# Minibinder mutations against killer cell lectin-like receptor subfamily G member 1

The target is killer cell lectin-like receptor subfamily G member 1 from Archelosauria.

Target sequence: MGYDGRCYYFSNGTRNWNESLEFCSSLDASLVIIKTKSDLEIINRYKEHFYYWIGLAKGAEGWRWVDGSPFTNDIITLENEAPNLNCGYLNTEKIVTIACESLRRWICIRDVNPTFGPSRAAS

Starting binder sequence: MTPEEKRIFKEAERVFIRAERLVNMGEDIEEARRLLERLARLIRENPSLKRSIREQERALAAALRAARR

Backbone model:
Amino acid sequence: MGYDGRCYYFSNGTRNWNESLEFCSSLDASLVIIKTKSDLEIINRYKEHFYYWIGLAKGAEGWRWVDGSPFTNDIITLENEAPNLNCGYLNTEKIVTIACESLRRWICIRDVNPTFGPSRAAS
Amino acid sequence: MTPEEKRIFKEAERVFIRAERLVNMGEDIEEARRLLERLARLIRENPSLKRSIREQERALAAALRAARR
Repeated sequence: MGYDGRCYYFSNGTRNWNESLEFCSSLDASLVIIKTKSDLEIINRYKEHFYYWIGLAKGAEGWRWVDGSPFTNDIITLENEAPNLNCGYLNTEKIVTIACESLRRWICIRDVNPTFGPSRAAS
Repeated sequence: MTPEEKRIFKEAERVFIRAERLVNMGEDIEEARRLLERLARLIRENPSLKRSIREQERALAAALRAARR
């Protein structure tokens, strides 16, 4: 499903965070990055009640999106922080931190012409 | 979802977050098992929420299996 020149893929299976990132990369995509309230509203419309990995992880410089930009609490809040819970997934209202080896559905995003891709946003 | 179903789903969500954190941190595993049973009860009591809560239940069960020692 394409919005603002972007296509989203919502998985039906589960993988750990790194495997999910690799899957998205195989499609010339990345795990989803949430930069605006509009991004979040689109995702929430199509994710239904499921929980999905997003492109957010904690490294040496703190929480960063997979494009390198720092996480801020402007759009959505981060919950459940603790040592070694270094990956984030999206629940109903918040990003929840958890072990990166946990199994979750995932969302890929690709910035491309919007007529092509394995979008599941409408289901 | 009805307002009642939303409240119950939010309860399941809180239970899931707490239980999975316990497992991930290697803490009170028996409490995490009790919380898994609580998710199962919420499914039984609220069939319309089965699809979403069942996935949480499965994820927690998998985390408990991986942490077993």

All structures here are computer models, and the effects on binding are predicted from them rather than measured.

## A62H/R68A/R69Q

A62H/R68A/R69Q is predicted to be advantageous, and this mutant becomes the parent sequence. On binder helix 3, A62 has no lasting contact with the target, whereas the larger histidine reaches target L103. Binder positions 68 and 69 stay free of steady contacts before and after. The added packing is the likeliest source of the gain, although the mutations are not tested separately.

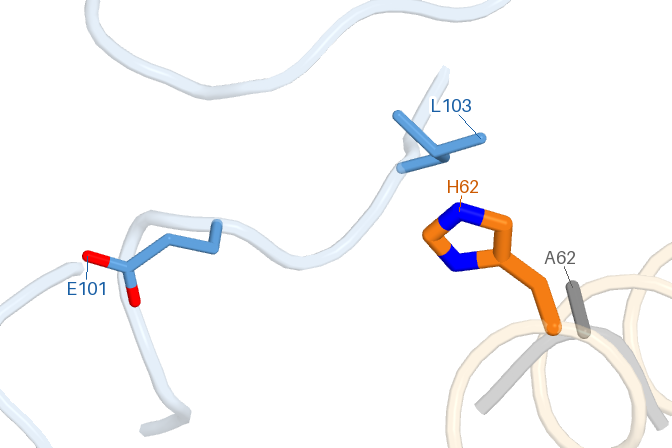
A62H near target E101 and L103, with the old side chain in gray, the new one in orange and target residues in blue. Throughout, dashed lines are the polar contacts of just the one model drawn; only those that persist from model to model count as bonds in the text.

## D28N/Q56M/H62R

D28N/Q56M/H62R is predicted to be damaging, so the parent sequence stays. On binder helix 3, M56 still rests against target Y51 but lacks glutamine's hydrogen bond to it, and R62 keeps the contact with target L103. Binder loop position 28 remains out of contact, while binder S52 loses a hydrogen bond to target H49. The missing polar contacts may contribute, but no single mutation can be blamed.

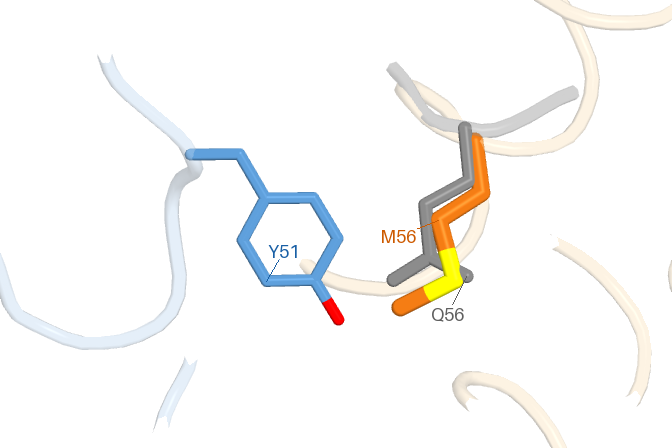
Q56M beside target Y51.

## I17E/A59L

The I17E/A59L mutant is predicted to be advantageous and is adopted as the parent sequence. On binder helix 1, position 17 trades packing against target N80 and V96 for a hydrogen bond to target N91. On helix 3, leucine lies against target L103 and R104, which alanine only grazes. Binder F9, K10 and E13 also gain contacts with target T92, although binder R21 loses a hydrogen bond to target N80. Both better filling of space and a closer polar fit could explain the gain.

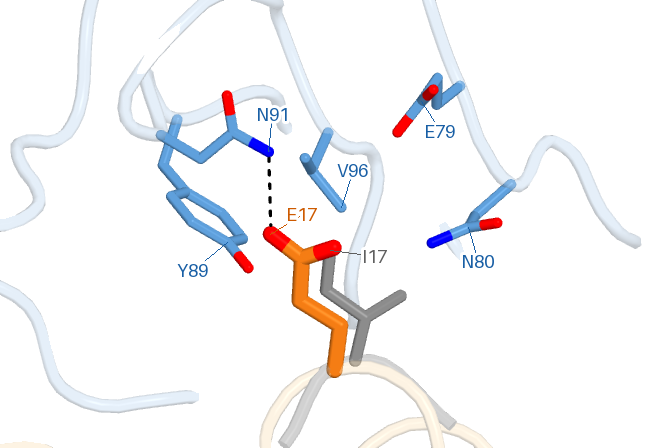
I17E among target E79, N80, Y89, N91 and V96.

## F16Y/E20D/R51K

F16Y/E20D/R51K is predicted to be strongly damaging and is dropped. Binder Y16 stays against target Y51 but hydrogen-bonds to target R104 instead of packing with it, and binder L59 also loses its R104 contact. Binder D20 preserves glutamate's contacts, including the salt bridge to target R104. Lysine at binder position 51 keeps the positive charge but not the salt bridge to target E48. These losses plausibly add up, even though each substitution is chemically conservative.

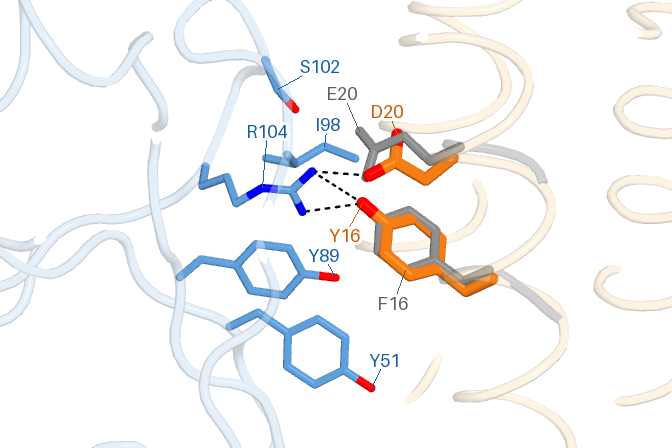
F16Y/E20D with target Y51, Y89, I98, S102 and R104.

## K10N/E13Q/R51Y

The prediction for K10N/E13Q/R51Y is that it is damaging, and the parent sequence is retained. Binder Q13 reproduces glutamate's contacts with target Y51, N91 and T92. The other mutations remove salt bridges: binder N10 no longer engages target E93, and binder Y51 gives up target E48 and only brushes target F50. The lost charge pairing is therefore the more likely cause.

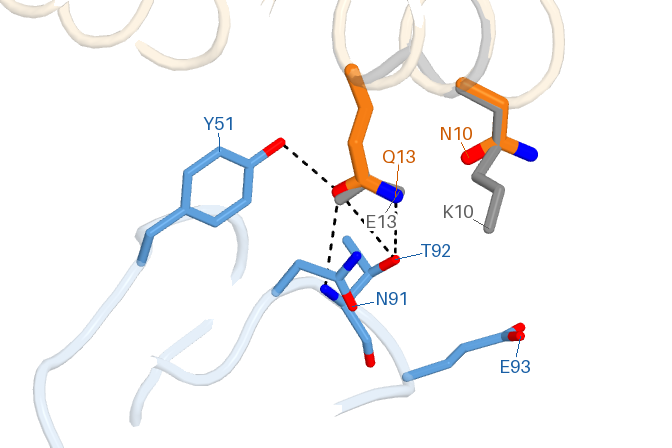
K10N/E13Q with target Y51, N91, T92 and E93.

## F16M/E17T/E55D

F16M/E17T/E55D is predicted to be severely damaging and is not kept. The mutant cannot be placed reliably on the target, so its contacts are unknown. In the parent sequence, F16 lies against target Y51 and R104, E17 hydrogen-bonds to target N91, and E55 meets target F50 and pairs with target R105. Removing a ring while shortening the polar side chains could disturb both contacting helices at once.

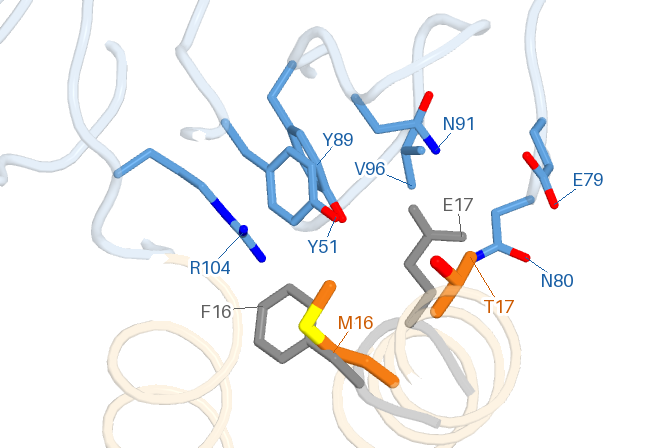
F16M/E17T with target Y51, E79, N80, Y89, N91, V96 and R104.

## E13Y/S52F

The pair E13Y/S52F is predicted to be strongly damaging, leaving the parent sequence unchanged. Binder Y13 hydrogen-bonds to target Y89 and N91, abandoning glutamate's bonds to target Y51 and T92. Binder F9 and K10 also let go of T92, and binder F16 separates from Y51. New contacts from binder F52 to target F50 and binder E17 to target N80 do not compensate. The bulky tyrosine probably unsettles helix 1, though S52F may share the blame.

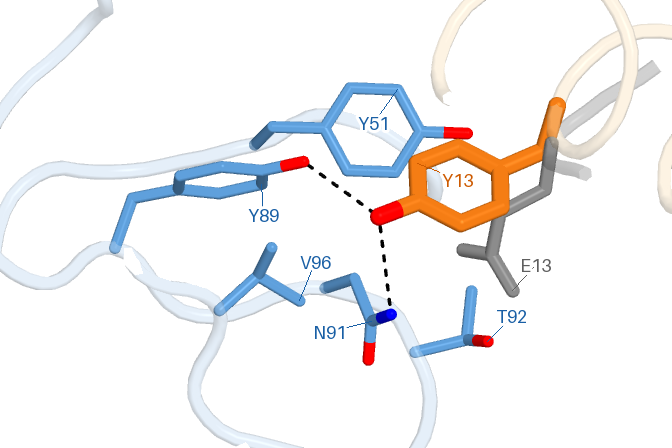
E13Y among target Y51, Y89, N91, T92 and V96.

## N24D/E55F/Q56G

N24D/E55F/Q56G is predicted to be highly damaging and is discarded. No trustworthy bound arrangement emerges. In the parent sequence, N24 hydrogen-bonds to the backbone of target A99, E55 forms a salt bridge with target R105, and Q56 contacts target Y51. Aspartate lacks asparagine's donor group, phenylalanine cannot pair with a charge, and glycine offers no side chain and tends to loosen a helix. Any of these could contribute.

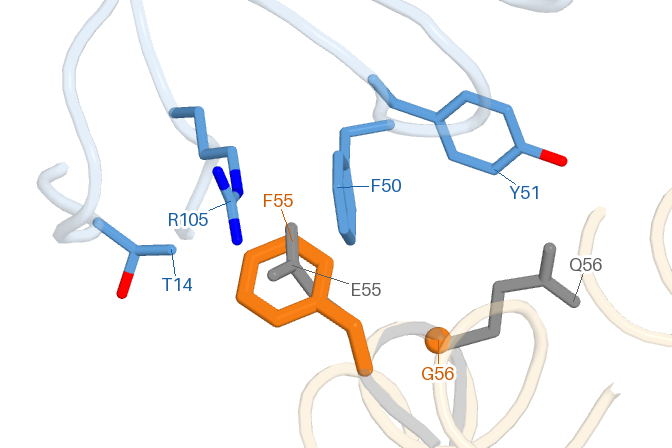
E55F/Q56G overlaid on the pose of the parent sequence, with target T14, F50, Y51 and R105.

## F16Q/E20Q

F16Q/E20Q is predicted to be tolerated, with essentially no change, and is not carried forward. Binder Q16 only skims target Y51, Y89 and R104, while binder Q20 replaces the salt bridge to R104 with a hydrogen bond. Binder E17 gains packing with target V96, and binder L59 exchanges target R104 for T14, which may offset the losses. In this combination, neither the ring at position 16 nor the charge at 20 appears essential.

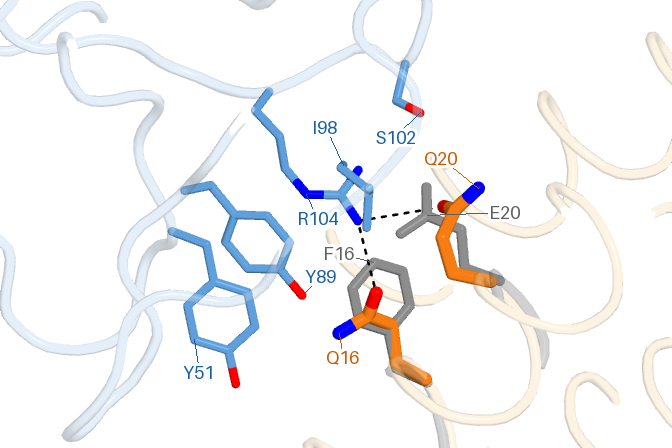
F16Q/E20Q with target Y51, Y89, I98, S102 and R104.

## F9S/E13Q/F16G

Together, F9S/E13Q/F16G are predicted to be severely damaging, and the parent sequence stands. Binder S9 loses the packing against target H49 and T92, and binder G16 loses that against target Y51 and R104, while binder Q13 retains most contacts. Binder M1 also leaves target H49, and binder K10 and Q56 lose hydrogen bonds. Stripping both rings from helix 1 probably leaves too little surface to seat it, and glycine may weaken the helix itself.

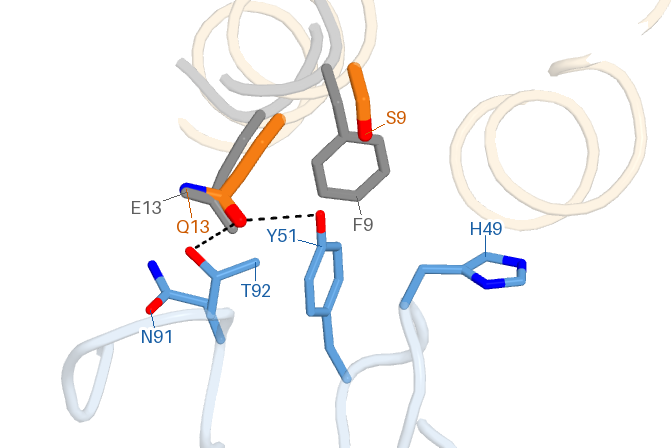
F9S/E13Q with target H49, Y51, N91 and T92.

## E13A/Q56N/L59F

E13A/Q56N/L59F is predicted to be strongly damaging and is set aside. Its position on the target is too uncertain to assign contacts. Alanine cannot supply the hydrogen bonds that binder E13 makes to target Y51 and T92. On binder helix 3, asparagine may fall short of target Y51, and phenylalanine may crowd target L103 and R104.

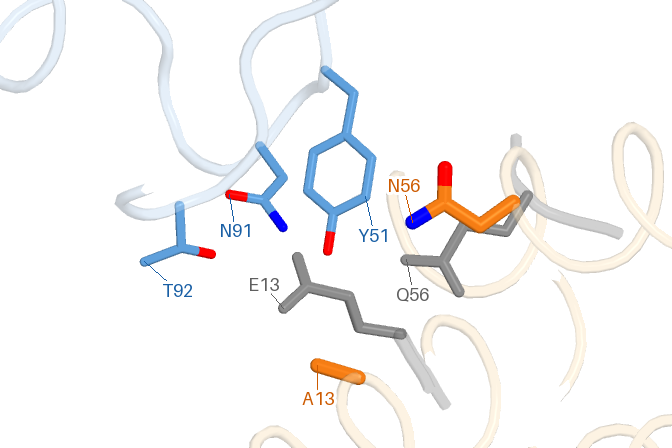
E13A/Q56N with target Y51, N91 and T92.

## E13D/F16P/E20V

The E13D/F16P/E20V mutant is predicted to be highly damaging and is not adopted. The models give no dependable complex. All three mutations lie on binder helix 1: aspartate shortens the reach toward target Y51 and T92, and valine cannot make a polar contact with target R104. Proline, which lacks a backbone amide hydrogen, may also distort the middle of this helix.

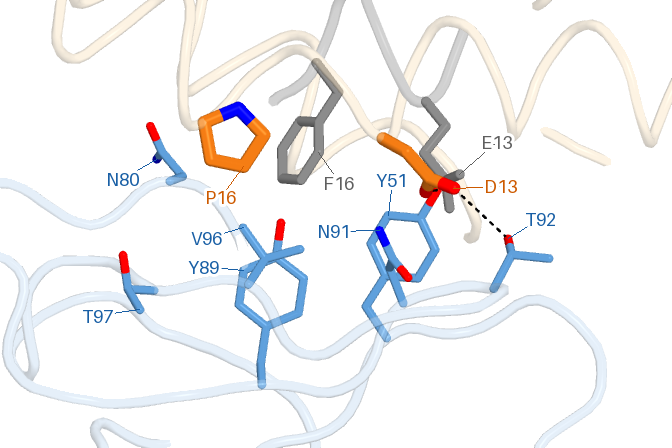
E13D/F16P with target Y51, N80, Y89, N91, T92, V96 and T97.

## K10L/E13Q/S52T

K10L/E13Q/S52T is predicted to be tolerated, about level with the parent sequence, which is kept. Binder L10 loses the salt bridge to target E93 and only grazes target T92. Binder Q13 preserves glutamate's network, and binder T52 touches target F50 as well as H49. Position 13 thus seems to need reach and hydrogen bonding more than charge. The K10 salt bridge is dispensable here, which casts more suspicion on R51Y in K10N/E13Q/R51Y.

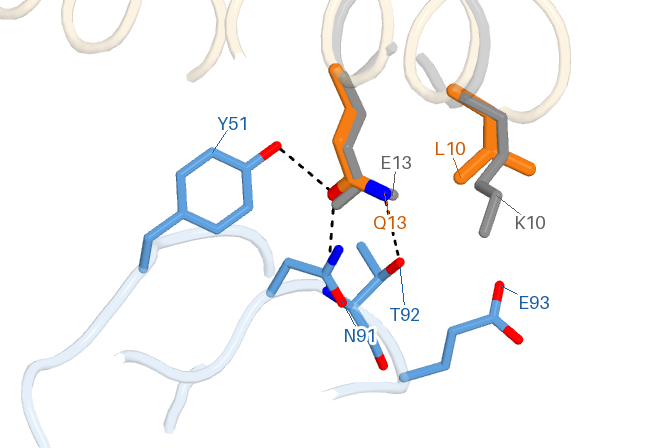
K10L/E13Q with target Y51, N91, T92 and E93.

## N24V/S52V/Q56P

N24V/S52V/Q56P is predicted to be advantageous and becomes the parent sequence. Binder V24 still sits against target I98 and A99, binder V52 against target H49, and binder P56 against target Y51. The hydrogen bonds to the A99 backbone and from position 56 to Y51 disappear, and no new partner appears, so the contacts alone do not explain the gain. Nonpolar side chains may simply be less costly to bury at these sites.

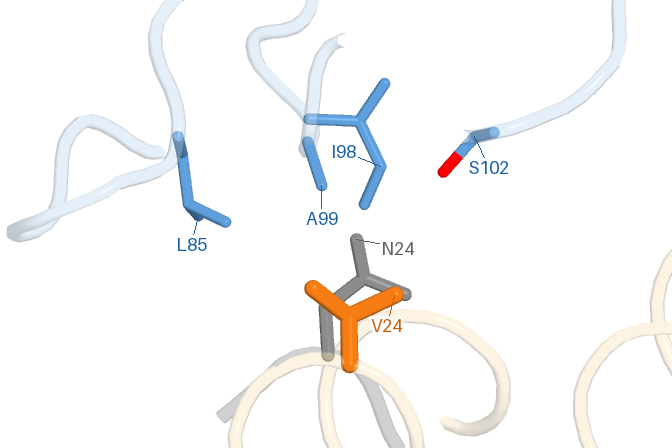
N24V near target L85, I98, A99 and S102.

## E17I/M25S/P56Q

E17I/M25S/P56Q is predicted to be damaging, so the parent sequence remains. Binder positions 17 and 56 revert to their starting residues: I17 exchanges target N91 for N80 and V96, and Q56 recovers its hydrogen bond to target Y51. Binder R21 regains a bond to target N80, but binder F9 and E13 lose packing with target T92. Serine at binder position 25 loses methionine's contact with target A82 and L85. The lost packing may outweigh the restored hydrogen bonds.

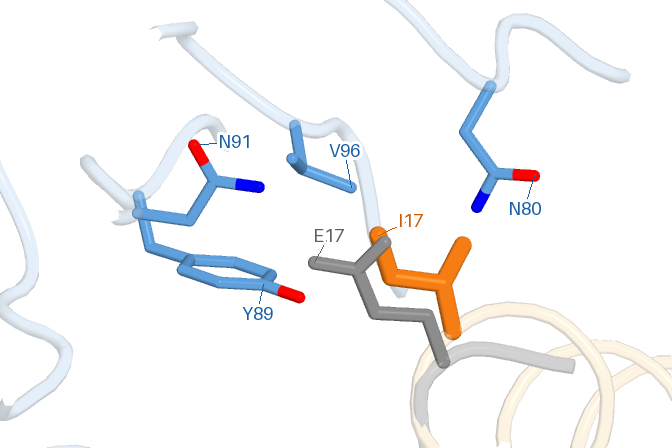
E17I among target N80, Y89, N91 and V96.

## T2S/K10D/A67L

The combination T2S/K10D/A67L is predicted to be severely damaging and is dropped. No bound position can be assigned with confidence. Binder T2 and A67 have no stable target contacts in the parent sequence, whereas K10 pairs with target E93. Since a mutant with leucine at position 10 is tolerated, repulsion between aspartate and E93 is a better guess than loss of the salt bridge alone.

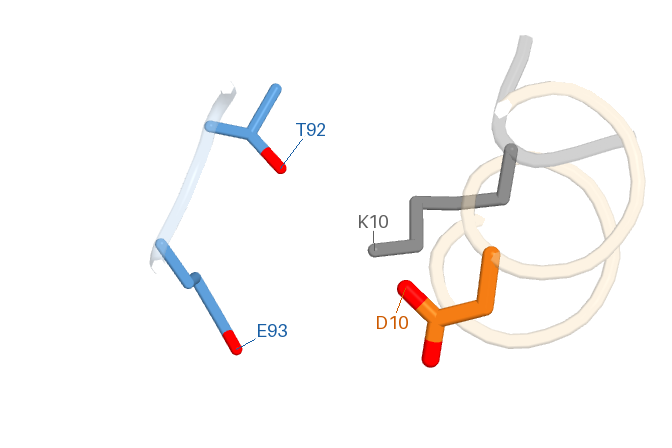
K10D beside target T92 and E93.

## F9R/R21K

F9R/R21K is predicted to be strongly damaging and is not retained. Its modelled placement is unreliable, so only the old contacts offer clues. Binder F9 nestles against target H49 and T92, where a flexible, charged arginine may fit poorly. Binder R21 hydrogen-bonds to the backbone of target N80 and leans on target L85, a geometry that the shorter lysine may not reproduce.

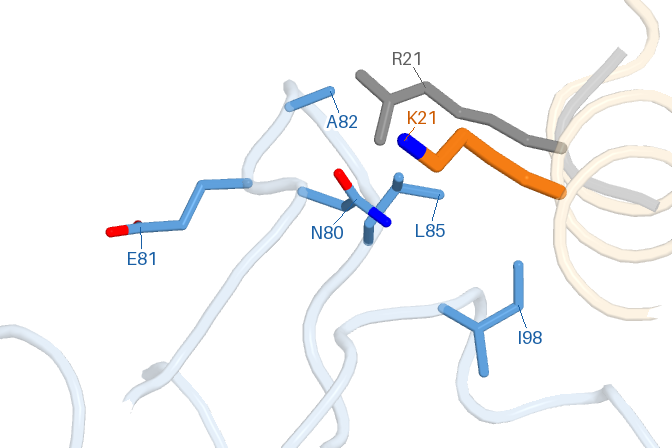
R21K overlaid on the pose of the parent sequence, with target N80, E81, A82, L85 and I98.

## R21A/V24I

R21A/V24I is predicted to be highly damaging, and the parent sequence is unchanged. The models again leave the complex unresolved. Alanine removes the binder side chain that reaches target N80 and L85, while isoleucine adds bulk beside target I98 and A99. R21A is the larger chemical change and the likelier cause, but crowding at binder position 24 cannot be excluded.

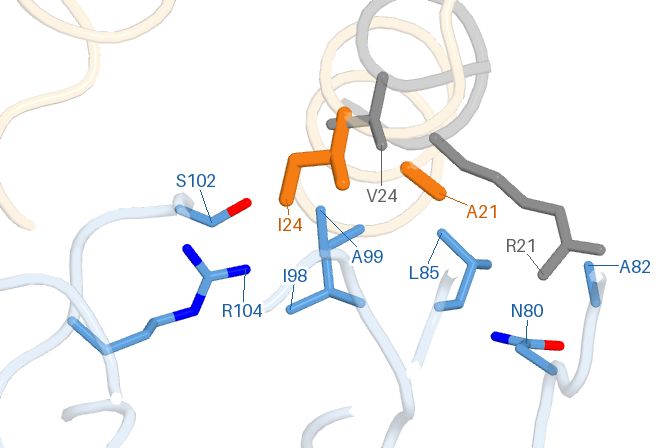
R21A/V24I overlaid on the pose of the parent sequence, with target N80, A82, L85, I98, A99, S102 and R104.

## V24E/R51A

The V24E/R51A mutant is predicted to be strongly damaging and is discarded. Binder E24 keeps target I98 and hydrogen-bonds to target S102, but leaves A99. Binder A51 loses the salt bridge to target E48 and makes only glancing contact with target F50. Binder M25 and L59 also part from target L85 and L103, respectively. A charge beside a nonpolar patch and the missing salt bridge may both matter.

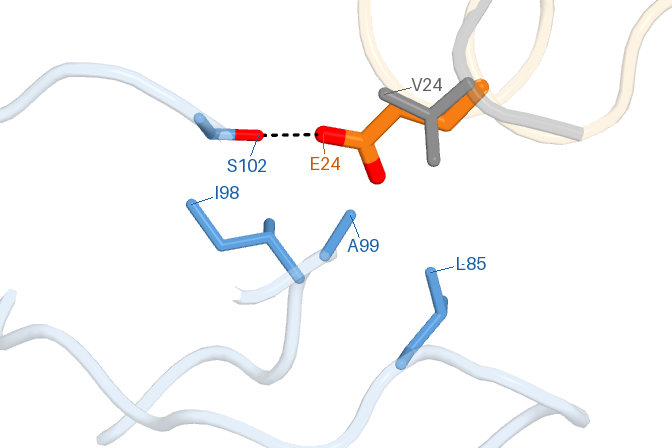
V24E near target L85, I98, A99 and S102.

## I17E/N24V/S52V/Q56P/A59L/A62H/R68A/R69Q

The best design overall carries these eight mutations, which together are predicted to be strongly advantageous relative to the start.

Final binder sequence: MTPEEKRIFKEAERVFERAERLVVMGEDIEEARRLLERLARLIRENPSLKRVIREPERLLAHALRAAAQ

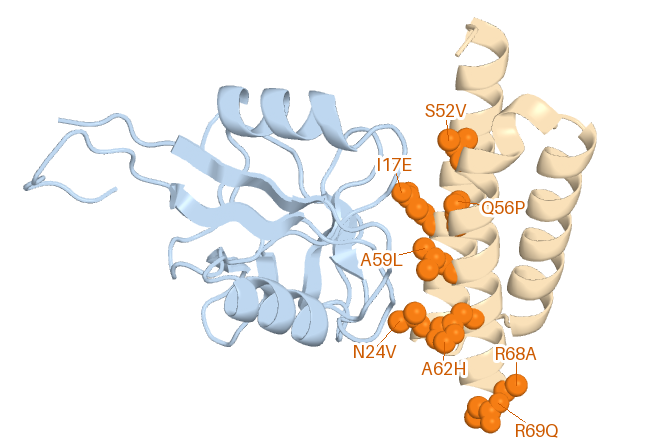
The final complex, with the target in pale blue, the binder in pale orange and side chains that differ from the start as orange spheres.

On binder helix 1, the predictions favor glutamate or glutamine at position 13 to hydrogen-bond with target Y51 and T92. Around it, they favor binder F9 against target H49 and T92, and binder E17 toward target N91. Further along, they favor arginine at 21 for the target N80 backbone, valine at 24 for target I98 and A99, and methionine at 25 for target A82 and L85. Binder F16 and E20, which face target R104, can change to glutamine together.

On binder helix 3, the favored pattern pairs R51 with target E48 and E55 with target R105. Compact nonpolar residues at 52 and 56 cover target H49 and Y51, while side chains larger than alanine at 59 and 62 reach target L103.

Because the mutations come in groups, each preference is an inference. The predictions argue against an acidic residue at binder position 10, a short or aromatic one at 13, glycine or proline at 16, a negative charge at 24, and replacing binder F9, R21, R51 or E55.